This site on the UPF0102 protein SAMN05421820_110175 posed a problem of mixed chemistry. A helix set small and bulky nonpolar side chains among lysines and glutamates, with loops and strands alongside, so a binder had to cover greasy surface while accommodating the surrounding charges. All structures and outcomes here were computed from predicted complexes and their interfaces, and none was measured.

Target sequence: MALHNELGKRGEGIAREYLEDAGYRILNVNWKYARAEVDVIAEQGGKLIFVEVKTRTSIDYGHPEDFVDRKKEKQLEFASAAYIEMKNHQGEVRFDIIAIVFENKDLYKINHIEDAFWPS

Starting nanobody (VHH): QLQLVESGGGLVQPGGSLRLSCEASGFTISNAPTYWYRQAPGKQRELVAFIYDEDMIYYADSVKGRFTISRDNAKNTVYLQMNSLRPEDTAIYYCVTLILRNRRASLYWGKGTPVTVSS

Computed backbone of the complex, before any changes:
Amino acid sequence: MALHNELGKRGEGIAREYLEDAGYRILNVNWKYARAEVDVIAEQGGKLIFVEVKTRTSIDYGHPEDFVDRKKEKQLEFASAAYIEMKNHQGEVRFDIIAIVFENKDLYKINHIEDAFWPS
Amino acid sequence: QLQLVESGGGLVQPGGSLRLSCEASGFTISNAPTYWYRQAPGKQRELVAFIYDEDMIYYADSVKGRFTISRDNAKNTVYLQMNSLRPEDTAIYYCVTLILRNRRASLYWGKGTPVTVSS
């Protein structure tokens, strides 16, 4: 089992708890549709929020919050359309990044980037 | 202002082929995912295929190997080539796209093009 996989799972747990503590309602985790996957789908104030969770160690720290590559943006956009249709959502949508940087096994920092990208 | 116009539907015998077209106006089709849905009488709508680009194409299991989705950016048009048609493919076929503007998401639907497969 790769170490990156275990950090990713732990990071997703941290992101979910952070969002719940911040008042978001978690709708789905690891939601898969066709060829796309969304790490967290949440709701707050009538907004539907699609969250990409990025994890890394401090040694790998560079620009984690700067990176959802173009391919992942397209996947999230597709996933949002499917989710919106399935739920008949009538409100705003938002795409966020939560970056979790582990400084060691016991310490981490969370950077929540609201409105991280908007497809255009 | 934004418009999707489907064409190419009709009556065809089992085993036949049809090519559906979805022409977009008011936006650039290559900038948004485009979906083909279908709805048979008395059934729920189902996703048939979608395309965003060459690396993001999906087919429902019921049509995989028989249907091909493609896009011509110069004509601002998405196609659905339907081969080896079966009676269960009879439905109204809808072209759908997602438009993201002003923090809102809107699904735009064409009016649909009917396809009837009968012996």

Numbering ran sequentially along each chain, without an antibody scheme. Residues below are the binder's unless assigned to the target.

Round 1 introduced p.Phe50Trp + p.Ile57Asp + p.Leu98Tyr. In CDR2, Phe50 had rested on target Phe78 and the Ile57 backbone had hydrogen-bonded to target Arg35, while Leu98 in CDR3 had met target Glu77 and Ala81. With these mutations, predicted binding was about unchanged, and the start remained the running best. Trp50 added a hydrogen bond to the target Ala34 backbone, Asp57 a salt bridge to target Arg35, and Tyr98 a hydrogen bond to target Ser80. The cost of stripping water from these polar groups may have offset the gains.

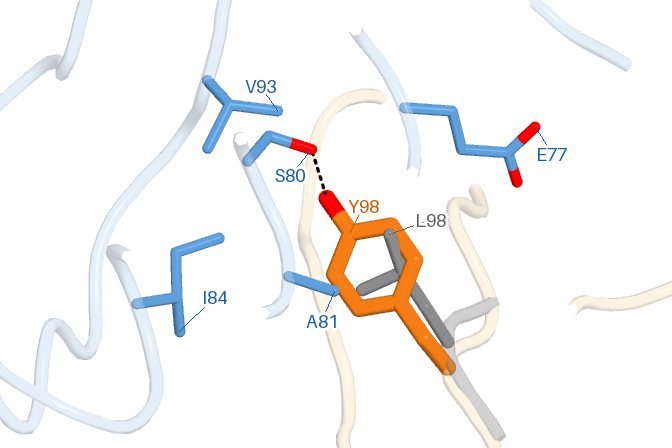
The p.Leu98Tyr site, with the old side chain gray, the new one orange, and target Glu77, Ser80, Ala81 and Ile84 blue. These views use one predicted model apiece and draw its polar contacts as dashes; some don't hold up in repeat predictions, and the text doesn't count them.

Round 2 tried p.Leu100Val + p.Arg101Tyr + p.Arg103Ser in CDR3. Leu100 had lain against target Glu77, Phe95, Trp118 and Pro119, and Arg101 had grazed that tryptophan. Arg103 had touched target Glu92, paired backbones with target Val93 and formed a salt bridge with target Asp115. Scoring suggested poorer binding. The variant could not be placed reliably, so lost packing and charge pairing were only possible causes.

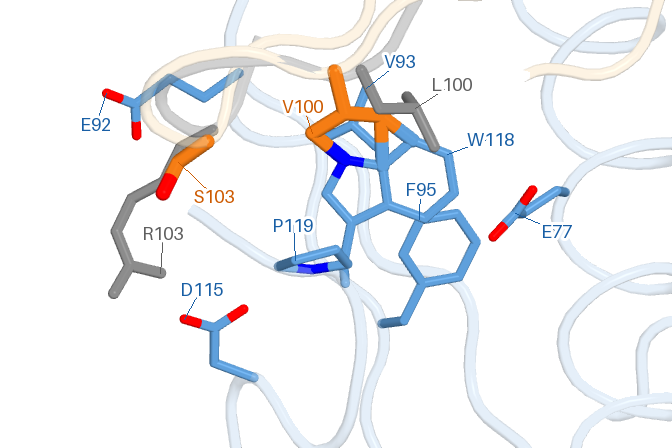
The p.Leu100Val + p.Arg103Ser sites with target Glu92, Phe95, Asp115 and Trp118.

Round 3 made p.Pro33Asp in CDR1, where proline had leaned on target Glu77. This binder was predicted to outperform the running best, and replaced it. Asp33 sat near the like charge of that glutamate, Tyr52 lost its hold on the same residue, and Asp53 lost a salt bridge to target Lys74. These contacts did not explain the gain.

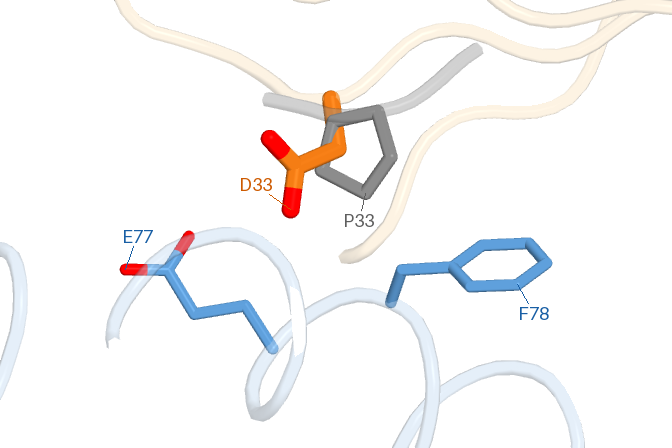
The p.Pro33Asp site beside target Glu77 and Phe78.

Round 4 combined p.Met56Glu + p.Ile57Thr + p.Leu100Tyr. Met56 in CDR2 had brushed target Lys71 and Gln75, Ile57 had lacked a stable partner, and Leu100 had contacted target Glu77, Trp118 and Pro119. Together, the mutations were expected to make a looser partner. The CDR2 pair made little contact, while Tyr100 hydrogen-bonded to target Ser80 and met target Val93, Phe95, Trp118 and Pro119. The decline had no evident cause in the contacts.

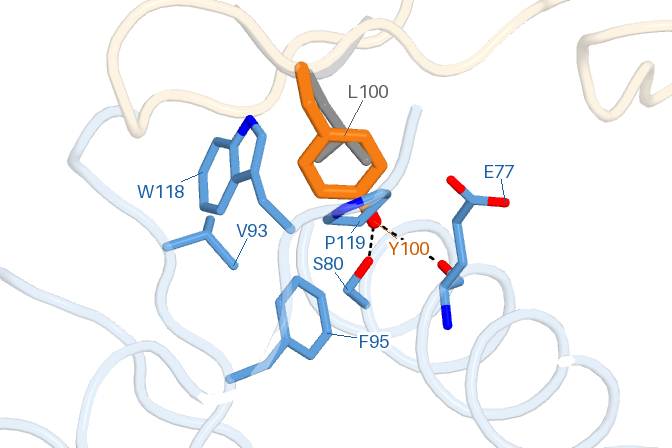
The p.Leu100Tyr site among target Ser80, Val93, Phe95 and Trp118.

Round 5 tested p.Arg103Gly alone, removing the side chain that had engaged target Glu92 and Asp115. The calculation pointed to poorer binding. Gly103 kept only the backbone hydrogen bond to target Val93, suggesting that arginine's reach and positive charge mattered between these two acids.

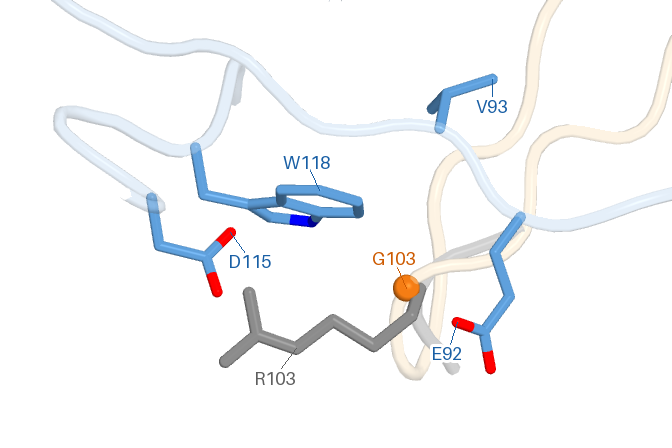
The p.Arg103Gly site with target Glu92, Val93 and Asp115.

Round 6 applied p.Tyr58Gly + p.Arg103Gly + p.Arg104Ile. Tyr58 in CDR2 had covered target Ala34, Arg103 had held its acidic partners, and Arg104 had followed the target loop from Gln90 to Glu92. The variant fell far below the running best in predicted binding. No dependable pose emerged, though losing both arginines plausibly released CDR3.

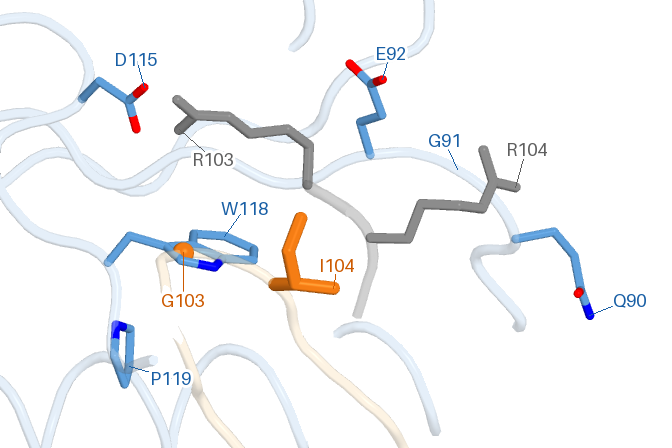
The p.Arg103Gly + p.Arg104Ile sites, laid onto the earlier pose, near target Gln90, Glu92 and Asp115.

Round 7 brought p.Tyr58Gly + p.Ala105Pro + p.Ser106Thr. Tyr58 had touched target Ala34, while in CDR3 Ala105 had met target Val93 and Ser106 had skimmed target Ile84. So modified, the binder was predicted to hold about as tightly, and the running best stood. The pose shifted, putting Pro105 against target Ala81, Ile84 and Phe95, with Gly58 and Thr106 largely disengaged. Packing lost elsewhere, including that of Leu47 and Phe50 on target Phe78, may have balanced this.

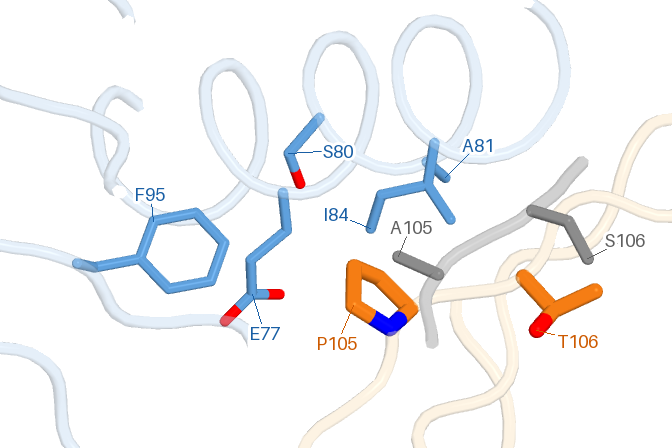
The p.Ala105Pro + p.Ser106Thr sites, with the old binder laid onto the new pose, near target Ala81, Ile84 and Phe95.

Round 8 introduced p.Leu100Thr + p.Ala105Pro + p.Leu107Phe, all in CDR3. Leu100 had contacted target Glu77, Trp118 and Pro119, Ala105 target Val93, and Leu107 target Ala81, Ile84 and Glu85. Scoring suggested better binding, and all three were carried forward. In a shifted pose, Thr100 hydrogen-bonded to target Glu77, Pro105 met target Glu77, Ala81 and Val93, and Phe107 covered target Phe78, Ala81 and Ala82. Asp53 also gained a salt bridge to target Arg70. A hydroxyl by the acid and a flat ring over the alanines probably suited the helix, although no mutation could take sole credit.

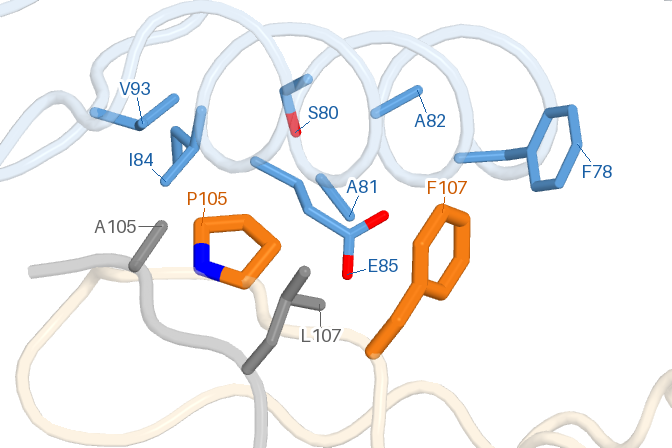
The p.Ala105Pro + p.Leu107Phe sites with target Phe78, Ala81, Ala82 and Val93.

Round 9 tried p.Asp53Gly + p.Thr100Ile + p.Arg104Gln. Asp53 in CDR2 had paired with target Arg70, Thr100 with target Glu77, and Arg104 with the target backbone from His89 to Gly91. This binder was predicted to underperform the running best by a wide margin. Its placement was uncertain, but disturbing three polar attachments at once was a plausible cause.

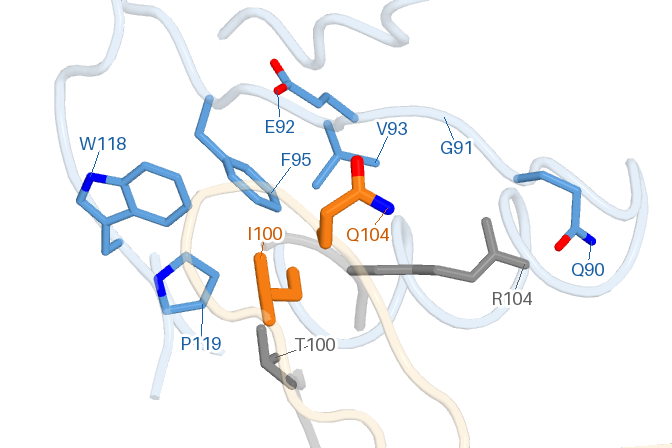
The p.Arg104Gln + p.Thr100Ile sites near target Gln90, Gly91 and Trp118.

Round 10 made p.Tyr52Phe + p.Thr100Met + p.Phe107Leu. Tyr52 in CDR2 had lain along target Lys74, Thr100 had engaged target Glu77 and Trp118, and Phe107 had spanned target Phe78, Ala81 and Ala82. With these built in, the modelled partnership was far looser. Phe52 kept its contact, but Met100 reached only target Pro119 and Leu107 only target Ala81, while Arg103 lost its backbone bond to target Val93. CDR3 appeared less well seated.

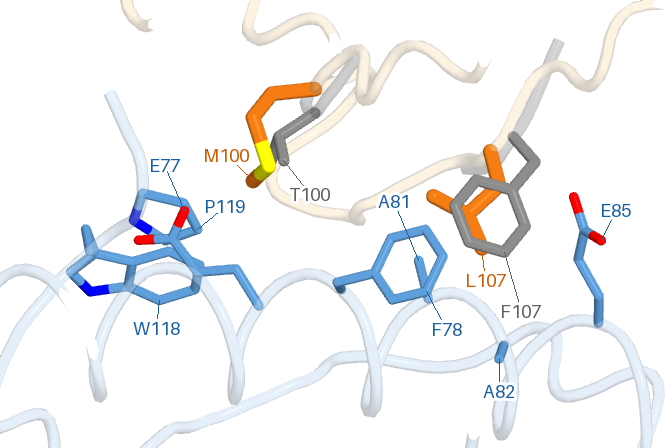
The p.Phe107Leu + p.Thr100Met sites with target Glu77, Phe78, Ala81 and Pro119.

Round 11 combined p.Tyr35His + p.Arg103Gly + p.Arg104Ser. Tyr35 in CDR1 had touched target Phe78, Arg103 target Glu92, Val93, Asp115 and Trp118, and Arg104 target Ile84 and the following loop. The computation indicated much poorer binding. There was no trustworthy pose, but as in round 6, removing both arginines was a likely contributor.

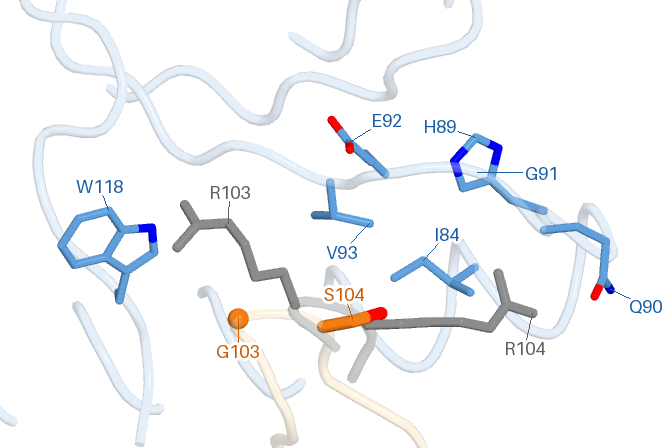
The p.Arg104Ser + p.Arg103Gly sites beside target Ile84, Gln90, Glu92 and Trp118.

Round 12 applied p.Tyr35Phe + p.Tyr58Gly + p.Arg104His. Tyr35 had rested on target Phe78 and Tyr58 on target Arg35, while Arg104 had hydrogen-bonded along the target loop. The variant surpassed the running best in predicted binding and took its place. Phe35 kept the aromatic contact, and Gly58 scarcely reached the target. His104 nestled against target Ile84, His89 and Gln90 and bonded to the target Gly91 backbone, while Pro105 gained target Ile84. A compact polar ring may have fitted this corner well, though its effect was not isolated.

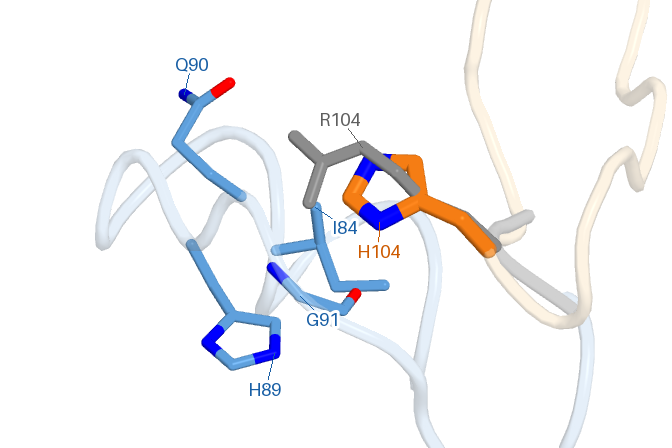
The p.Arg104His site among target Ile84, His89, Gln90 and Gly91.

Round 13 brought p.Leu98Asp + p.Asn102Val + p.Phe107Ile in CDR3. Leu98 had covered target Glu77, Phe78 and Ala81, Asn102 had grazed target Glu92, and Phe107 had occupied its helical patch. These mutations were expected to leave a far looser partner. No reliable pose was found. An acid near target Glu77 and the loss of the aromatic ring could each have hurt.

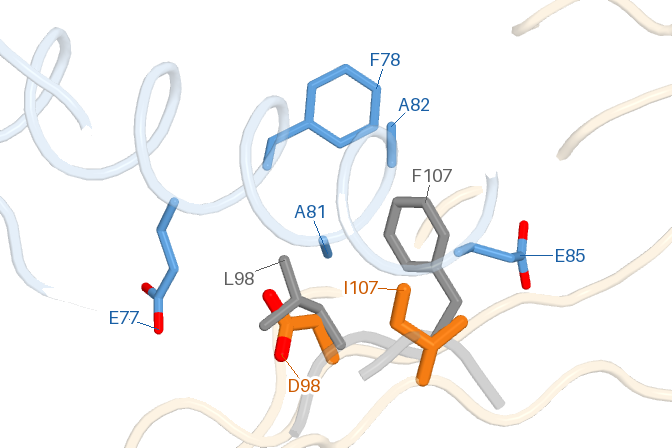
The p.Phe107Ile + p.Leu98Asp sites, laid onto the earlier pose, with target Glu77, Phe78, Ala81 and Ala82.

Round 14 tested p.Phe107Leu alone, replacing the ring that had lain over target Phe78, Ala81 and Ala82. Scoring suggested much weaker binding. Leu107 reached the same three residues, but Leu98 came away from target Phe78 and Ala81, and framework Tyr37 lost its hydrogen bond to target Tyr33. The broader ring therefore seemed to support neighbouring contacts in this pose.

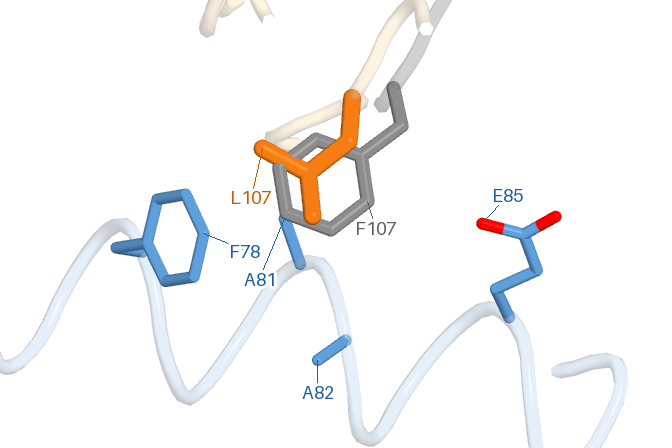
The p.Phe107Leu site against target Phe78, Ala81, Ala82 and Glu85.

Round 15 tried p.Leu98Tyr + p.Pro105Phe + p.Ser106Leu. Leu98 had met target Glu77, Phe78 and Ala81, Pro105 had touched target Ala81, Ile84, Val93 and Trp118, and Ser106 had brushed that alanine. This binder trailed the running best in computed binding. Tyr98 hydrogen-bonded to target Glu77 but left target Phe78, Phe105 added target Glu77 and Phe95, and Leu106 found no lasting partner. Several other contacts were exchanged, with losses at Asp33, Tyr37 and Met56, so the added bulk may have disturbed the wider fit.

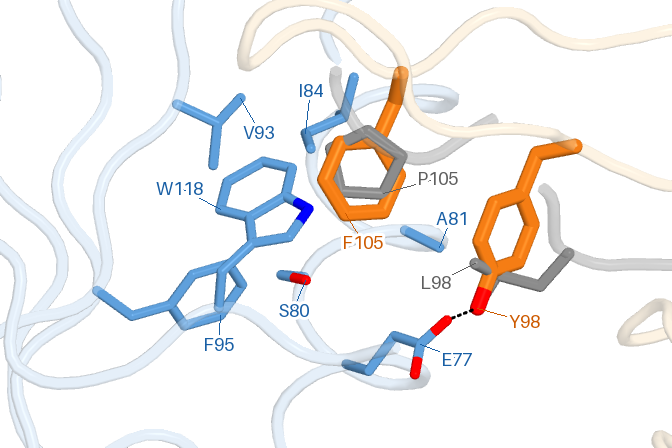
The p.Pro105Phe + p.Leu98Tyr sites with target Glu77, Ala81, Ile84 and Phe95.

Round 16 made p.Phe50Tyr + p.Arg103Ser + p.Ser106Phe. Phe50 and Ser106 had only skimmed target Arg35 and Ala81, respectively, whereas Arg103 had engaged target Glu92, Val93, Asp115 and Trp118. With these mutations, the predicted hold was far weaker. Ser103 retained only target Trp118, neither new ring made steady contact, and His104 and Pro105 each lost a partner. Removing arginine probably loosened the loop.

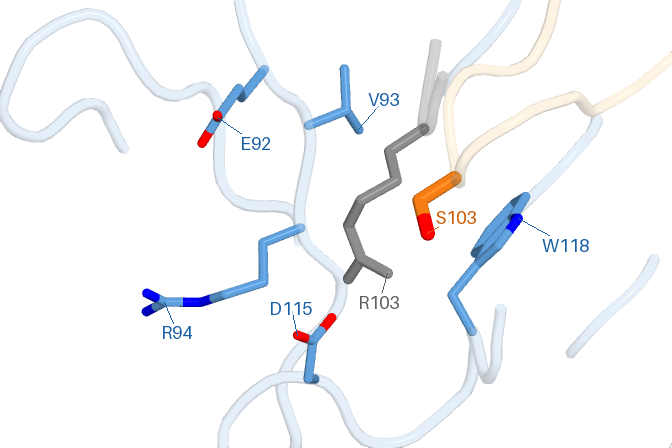
The p.Arg103Ser site near target Glu92, Val93, Asp115 and Trp118.

The overall best came from round 12 and carried p.Pro33Asp + p.Tyr35Phe + p.Tyr58Gly + p.Leu100Thr + p.Arg104His + p.Ala105Pro + p.Leu107Phe. It was predicted to bind far better than the start, with moderate confidence in its modelled interface.

Final sequence: QLQLVESGGGLVQPGGSLRLSCEASGFTISNADTFWYRQAPGKQRELVAFIYDEDMIGYADSVKGRFTISRDNAKNTVYLQMNSLRPEDTAIYYCVTLITRNRHPSFYWGKGTPVTVSS

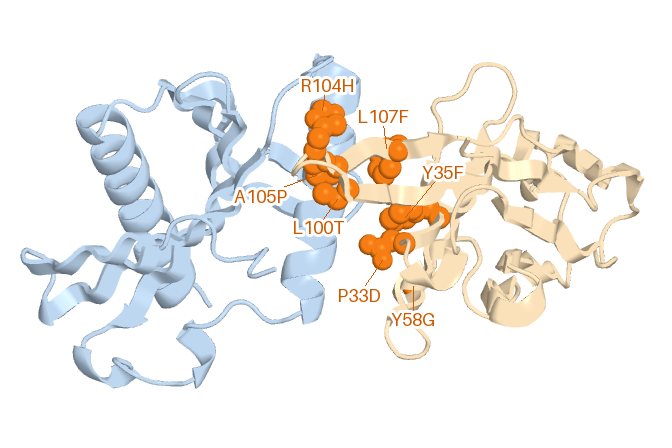
The final complex, with the target pale blue, the binder pale orange, and side chains differing from the start as orange spheres.

The predictions favored an interface carried mainly by CDR3. Single mutations supported Arg103, a long cation between target Glu92 and Asp115, and Phe107, an aromatic ring over target Phe78, Ala81 and Ala82. Asp33 in CDR1 also helped alone, for unclear reasons, and later paired with target Lys74. Evidence from combinations was weaker but favored nonpolar Leu98 and Phe35 on the helix, a small hydrogen-bond donor at 100, a polar ring at 104 and compact proline at 105, while Tyr58 appeared dispensable. The predictions argued against removing Arg103 or making Phe107 aliphatic and, more tentatively, against an acid at 98 or bulky rings at 100 and 105, even where those rings added contacts.